Side-chain replacements in a minibinder against the lectin domain of serine protease 1

The target is the ricin B-type lectin domain of serine protease 1 from Rarobacter faecitabidus.

Target sequence: TSTDVTTSYVQGYQNNCIDVPNSDFTDGKQLQVWNCNGTNAQKVSFHPDGTLRINGKCLDARWAWTHNGTEVQLMNCNGHIAQKFTLNGAGDLVNVHANKCVDVKDWGGQGGKLQLWECSGGANQKWWRR

Starting binder, 75 residues: LNLLKEFEKFAKENIPEEYQEEYIKKFEEKLKEHKKDMSKKAKDLSEKEIEEFKENFLDMFKYSLLSLLKQKLAQ

A model of the two together, with the target as the first chain:
């Protein structure tokens, strides 16, 4: 067990939380936002290696692509820089590889998909731990 | 960049012989998925950007493969 790392929600736009759809933790599952509900699909830990983990797997930029619209997905942790994120003091959740922000596609509500997009400061790109 | 040839070269140099065929097959499956995603974006990409996307994919797959192999060999 890792007692050095705790889980929390990562909450953002419209007070929705980062969520693994249907608690389906298979590799390649695109992440979404959903009402905060306390399930394992929403328990996110921040790790010293720069990864964010849900149920033992890592948030990941699909194919290590860096363009606007790159899907943010759940994937087995592999050490690649495309799995490294920082949450800064302005509330931006930045993918280190792409230097882009985790973004709720189309300002979506519950079920809105997560992607990378140029950091705009918009409300659909602001996150906080709770 | 010929992704399959590059990965086959990597596999011969870095993966135990007994696992090479399995991982080349896994690469081929993921390459199909990547090509599908790339075809949706190709009209918007320069030749340089297309090569960059290919390099990113190959690098990512190598990391994923080595991680899985380490887990398999540790058991």
């Amino acid at each position: 067990t890792s007692t050095d790392v705790t889980t929390s929600y990562v909450q953002g736009y419209q007070n929705n939380c980062i969520d693994v759809p249907n608690s389906d933790f298979t590799d390649g599952k695109q992440l979404q936002v959903w009402n905060c509900n306390g399930t394992n699909a929403q328990k996110v830990s921040f790790h010293p290696d720069g990864t964010l983990r849900i149920n033992g797997k890592c948030l990941d930029a699909r194919w290590a692509w860096t363009h606007n619209g790159t899907e943010v997905q759940l994937m087995n942790c592999n050490g690649h820089i495309a799995q490294k994120f920082t949450l800064n003091g302005a509330g931006d959740l930045v993918n280190v590889h792409a230097n882009k922000c985790v973004d709720v596609k189309d300002w979506g509500g519950q079920g809105g998909k997560l992607q990378l997009w140029e950091c705009s400061g918009g409300a659909n790109q602001k996150w906080w731990r709770r | 960049l010929n992704l399959l040839k590059e990965f086959e070269k990597f596999a011969k140099e870095n993966i135990p012989e007994e696992y090479q065929e399995e991982y080349i097959k896994k690469f081929e499956e993921k390459l199909k998925e990547h090509k599908k995603d790339m075809s949706k974006k190709a009209k918007d990409l320069s030749e340089k950007e297309i090569e960059e996307f290919k390099e990113n994919f190959l690098d990512m797959f190598k990391y994923s493969l080595l991680s899985l192999l380490k887990q398999k060999l540790a058991q």

The site consists mostly of loops. One stretch of the target, R62 to H67, carries two tryptophans, W63 and W65. Another runs from N76 to H80, and H97 also contributes. The binder meets this surface with its second and third helices.

All structures here are computed, and each change in binding reflects how a model rates the variant's interface, not a measurement. Every trial makes one replacement in the best design so far, called the reference, and is compared with it.

Trial 1. The binder's M38, in helix 2, rests against target W65. What does M38S do?

Prediction: The variant is predicted to bind far more weakly, and the reference stays. No reliable bound arrangement emerges. Serine is probably too short and polar to cover the tryptophan ring as methionine does.

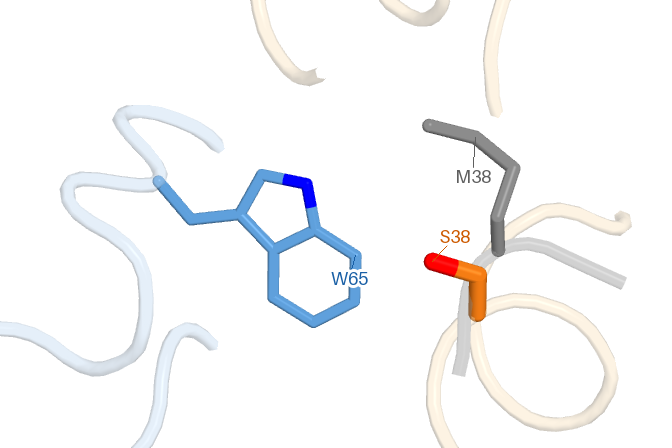
M38S beside target W65, with the old side chain in gray, the new one in orange and the target in blue. Dashes in these pictures mark polar contacts in a single prediction; the description keeps to bonds found in a majority of the models.

Trial 2. In binder helix 3, D59 forms a hydrogen bond with target H80. How does D59S fare?

Prediction: Much tighter binding is predicted, and this variant becomes the reference. Serine keeps the bond to H80, so the contacts alone do not explain the gain. A small, neutral partner may be easier to bury here than a charged carboxylate.

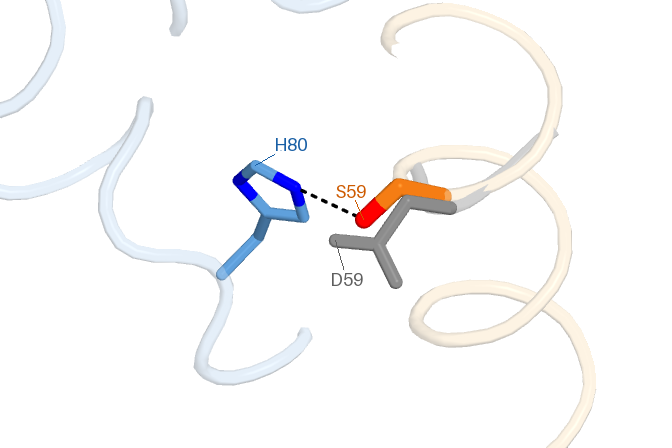
D59S beside target H80.

Trial 3. The binder's M60, in helix 3, lies against target A64 and H80. What follows from M60Y?

Prediction: This design is predicted to bind more weakly, so methionine stays. Tyrosine keeps both contacts, reaches target W63 and A82, and hydrogen-bonds to target D60 and N78, while binder Y63 loses its contact with N78. The rigid ring may disturb neighboring packing by more than its added contacts repay.

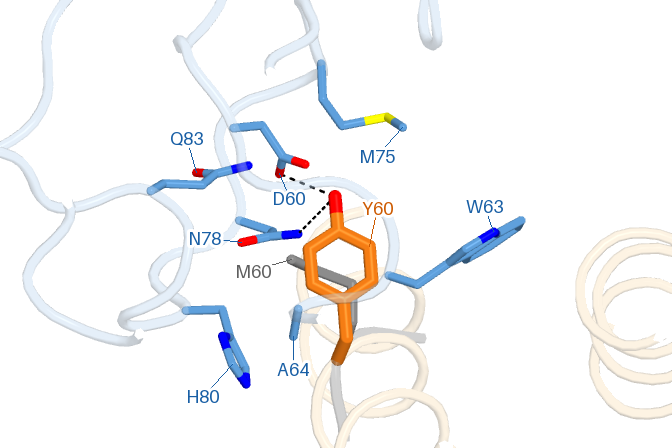
M60Y among target residues including D60, W63, A64, N78 and H80.

Trial 4. Near the end of binder helix 3, Q71 only grazes target N76. What is the effect of Q71E?

Prediction: Binding is predicted to be about the same, and the reference stands. Glutamate finds no lasting partner on the target, which suggests that this position lies outside the working interface.

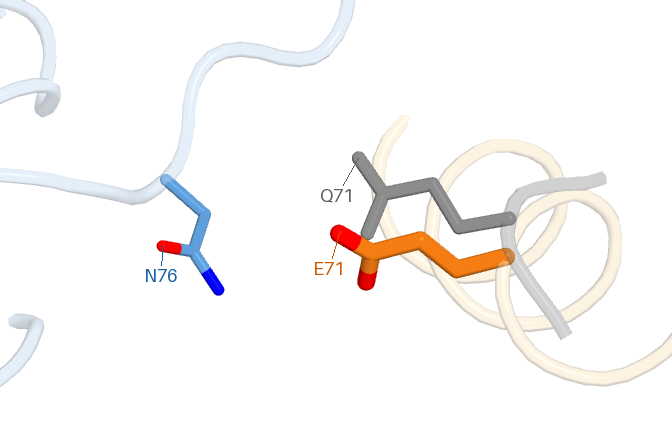
Q71E with target N76.

Trial 5. The ring of binder F57, in helix 3, sits against target W63. What happens with F57I?

Prediction: The variant is expected to bind far more weakly and is set aside. It cannot be placed on the target with confidence. Isoleucine is also hydrophobic, but its branched shape probably cannot match the broad, flat surface that phenylalanine offers a tryptophan.

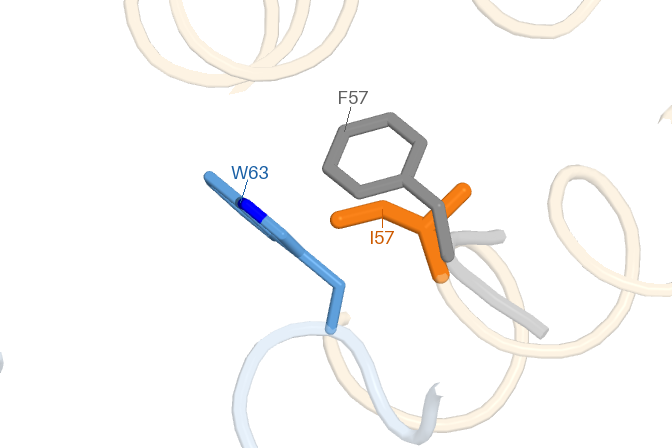
F57I beside target W63.

Trial 6. In binder helix 2, E33 forms a salt bridge with target R62 and touches target W63. How does E33M compare?

Prediction: Predicted binding is essentially unchanged, and glutamate is retained. Methionine still touches W63 but gives up the salt bridge, so that charge pair seems to contribute little.

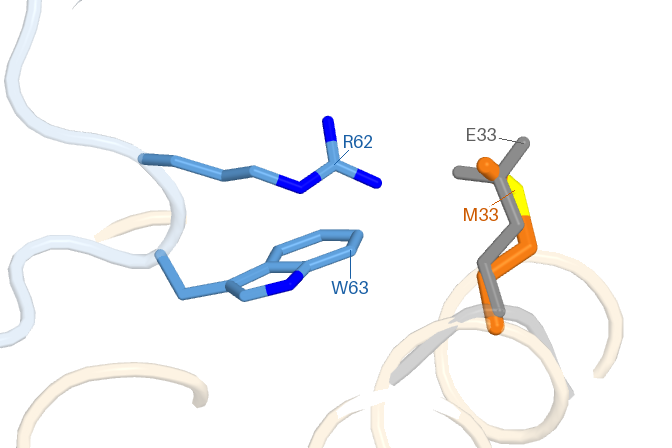
E33M with target R62 and W63.

Trial 7. The binder's Y63, in helix 3, lies across target N78, G79 and H80. What does Y63H bring?

Prediction: It is predicted to bind more weakly, so tyrosine stays. Histidine touches N78 and H80 but not G79, and binder K41 loses contact with target H67. The smaller ring likely covers this loop less completely.

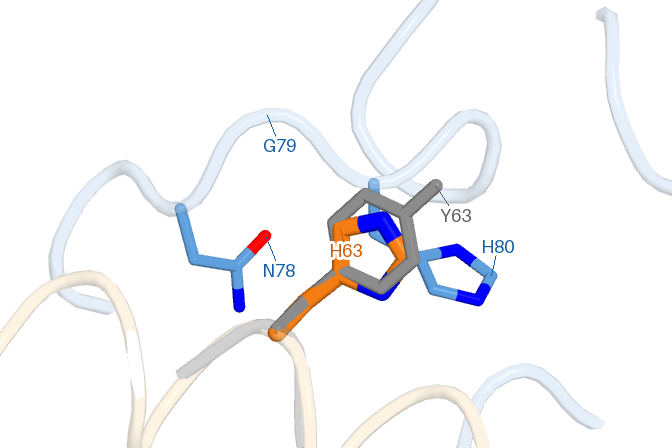
Y63H with target N78, G79 and H80.

Trial 8. In binder helix 3, F53 leans on target W65 and H67. What comes of F53R?

Prediction: Far weaker binding is predicted, and the replacement is dropped. The modelled complex is too uncertain to show new contacts. A long, positively charged side chain may be poorly accommodated beside these two rings.

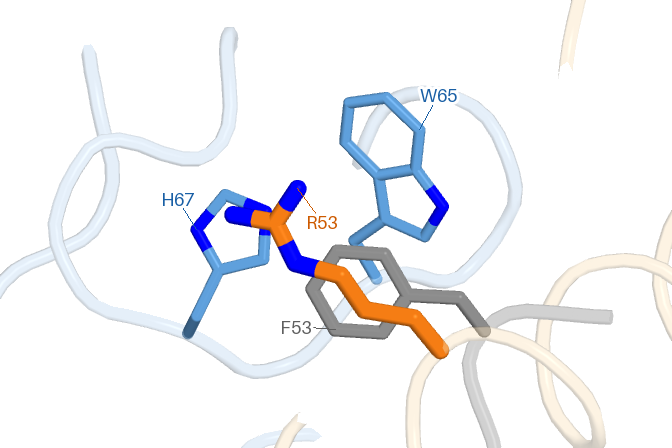
F53R with target W65 and H67.

Trial 9. The binder's S59, in helix 3, hydrogen-bonds to target H80. How does the design respond to S59L?

Prediction: It is predicted to bind much more weakly, with no dependable placement on the target, and serine remains. Leucine's side chain adds bulk and cannot form the hydrogen bond. Taken with the aspartate result, this suggests a position suited to something small, polar and uncharged.

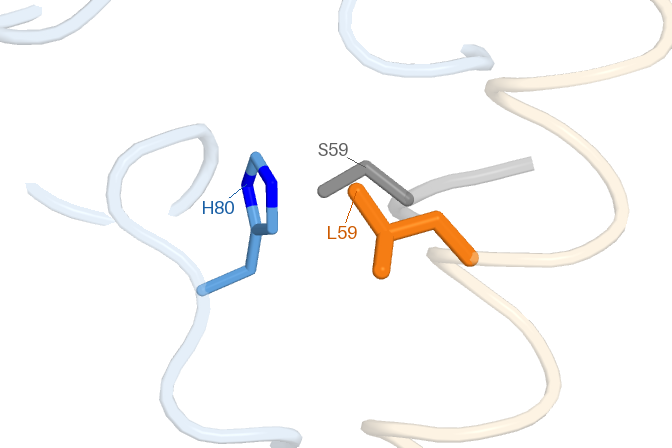
S59L beside target H80.

Trial 10. In binder helix 2, D37 forms a salt bridge with target R62, hydrogen-bonds to target W63 and touches both W63 and W65. What does D37M do?

Prediction: The variant is predicted to bind far more weakly and is not kept. Methionine touches all three residues but makes neither polar interaction. Binder K41 gains contact with W65, while binder E33 loses R62 and W63. Since the E33 salt bridge appears dispensable in trial 6, the loss of aspartate's own bonds is the likelier cause.

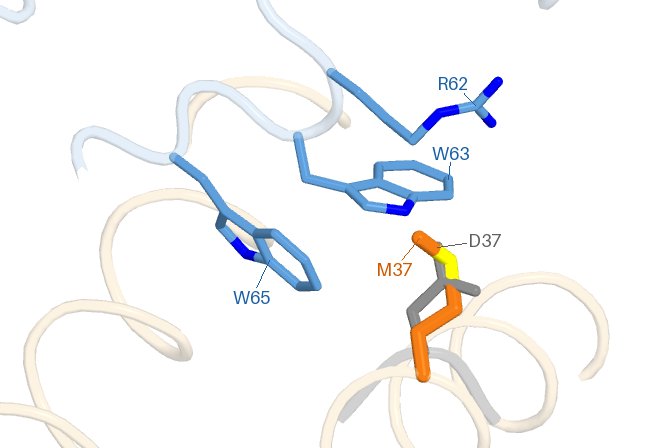
D37M with target R62, W63 and W65.

Trial 11. The binder's F61, in helix 3, has no consistent contact with the target. What is the effect of F61I?

Prediction: This design is predicted to bind more tightly and becomes the reference, carrying D59S with it. Isoleucine reaches target W63, and binder K41 gains contact with target W65. The smaller side chain may let the helices settle more closely around the tryptophans.

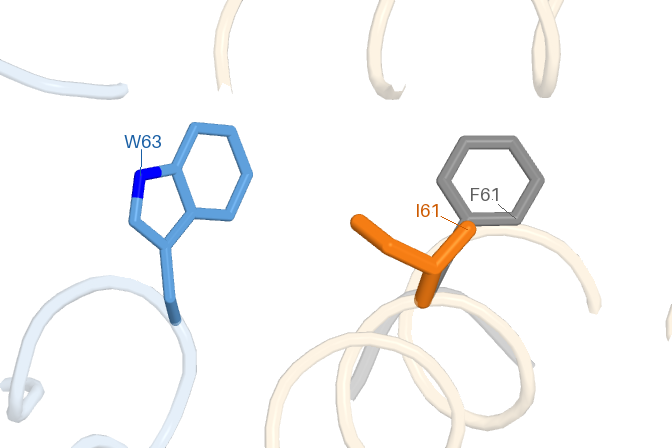
F61I beside target W63.

Trial 12. In binder helix 3, N56 sits against target A64 and hydrogen-bonds to its backbone and to target H97. How does N56H fare?

Prediction: Binding is expected to be far weaker, so asparagine stays. No trustworthy complex is obtained. The larger histidine ring probably cannot reproduce the geometry that lets a compact amide bridge two parts of the target.

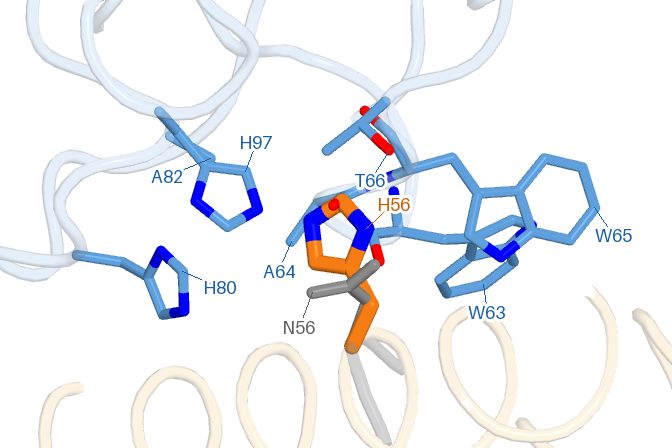
N56H laid onto the earlier design's pose, with target residues including W63, A64, W65 and H97.

Trial 13. The binder's F53, in helix 3, still rests on target W65 and H67. What happens with F53Q?

Prediction: The variant is predicted to bind more tightly and takes over as the reference. Glutamine keeps both contacts and adds hydrogen bonds to the backbone and side chain of target T66. Binder L45 now touches H67, while binder K41 leaves W65. The neutral amide likely satisfies polar groups that phenylalanine cannot, without arginine's charge and length.

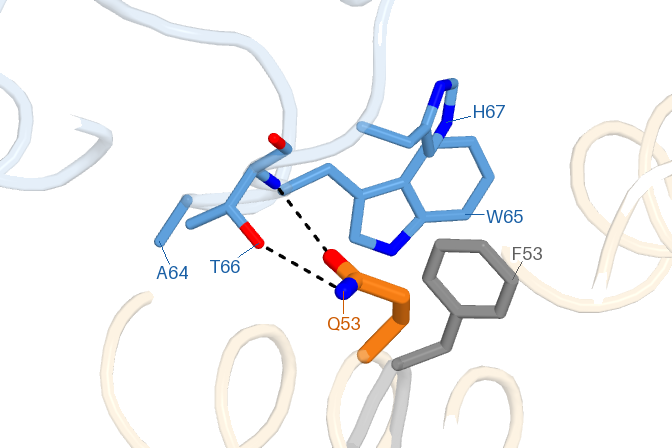
F53Q with target A64, W65, T66 and H67.

Trial 14. In binder helix 2, K41 lies against target H67. What follows from K41I?

Prediction: It is predicted to bind about as tightly as the reference, which is kept. Isoleucine touches target W65 as well as H67. However, binder L45 and I61 lose their contacts with target H67 and W63 respectively, and binder S67 loses its hydrogen bond to the backbone of target C77. Gains and losses may cancel.

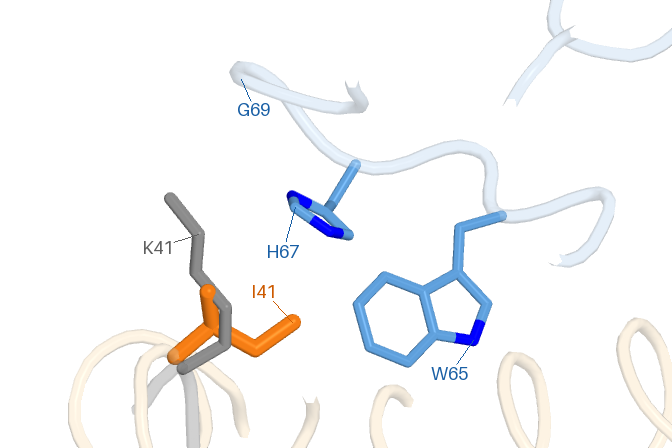
K41I with target W65, H67 and G69.

Trial 15. In the current reference, binder E33 in helix 2 touches only target W63. How does E33V compare?

Prediction: No real change in binding is predicted, and glutamate stays. Valine keeps the W63 contact, as methionine does, suggesting that quite different side chains can serve here.

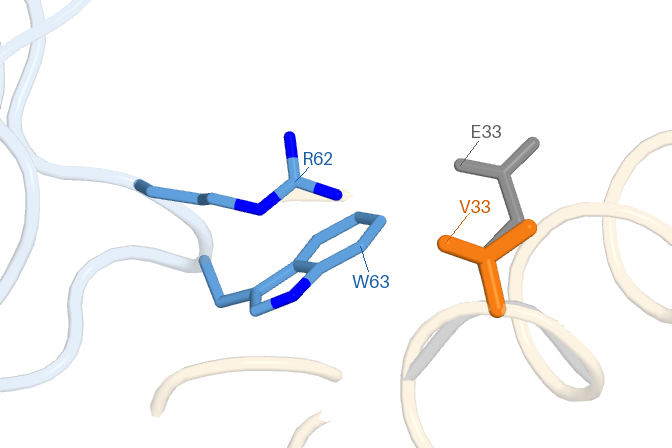
E33V with target R62 and W63.

Trial 16. The binder's H34, in helix 2, touches target W63 and W65 and hydrogen-bonds to W65. What does H34W bring?

Prediction: The variant is predicted to bind more weakly, so histidine remains. Tryptophan touches both rings but lacks the hydrogen bond, and the backbone of binder F57 loses its bond to the backbone of target W63. The bulkier ring may push the surfaces out of alignment.

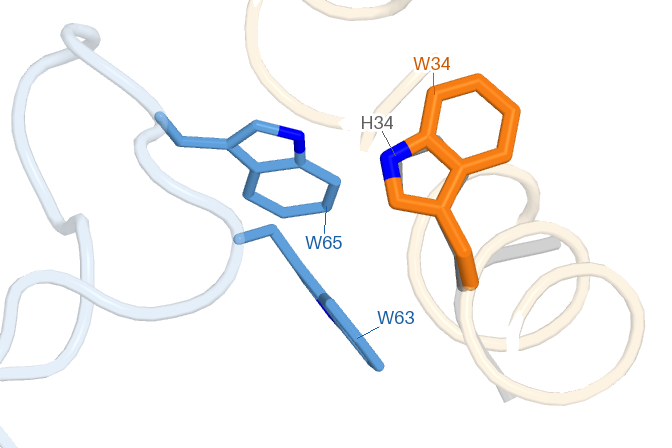
H34W with target W63 and W65.

The best design overall comes from trial 13 and carries D59S, F61I and F53Q. It is predicted to bind far more tightly than the starting binder, and its interface is modelled with confidence.

Final sequence: LNLLKEFEKFAKENIPEEYQEEYIKKFEEKLKEHKKDMSKKAKDLSEKEIEEQKENFLSMIKYSLLSLLKQKLAQ

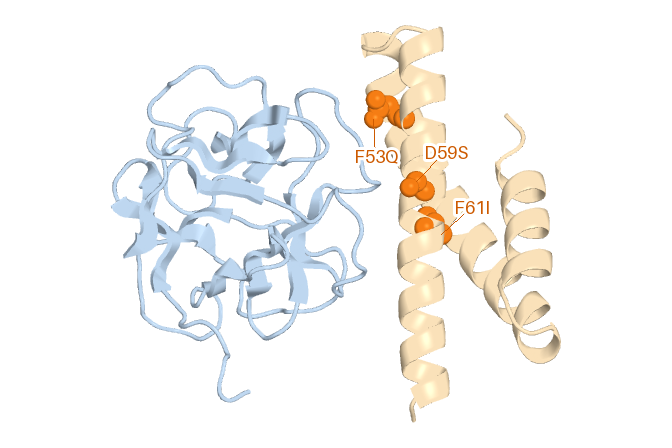
The whole final complex, with the target in pale blue, the binder in pale orange and the side chains that differ from the start as orange spheres.

What does this target want from a binder?

The predictions favor well-fitted cover for target W63 and W65. On the binder, that means methionine at 38, an aromatic ring at 57 and isoleucine rather than phenylalanine at 61. They also favor specific polar partners around those rings: binder H34 for target W65, and binder D37 for target R62 and W63.

Along helix 3, the predictions favor neutral hydrogen-bonding groups: binder Q53 for target T66, N56 for target A64 and H97, and a small S59 for target H80. Flexible M60 and broad Y63 on the binder complete the cover around H80. Binder positions 33, 41 and 71 tolerate the replacements tried.

The predictions argue against shrinking the binder's side chains at 38, 57 and 63, introducing larger rings at 34, 56 and 60, placing arginine at 53 or aspartate at 59, and trading the polar groups at 37 and 59 for hydrophobic ones. Fit and hydrogen-bond geometry appear to matter more than simply touching more of the target.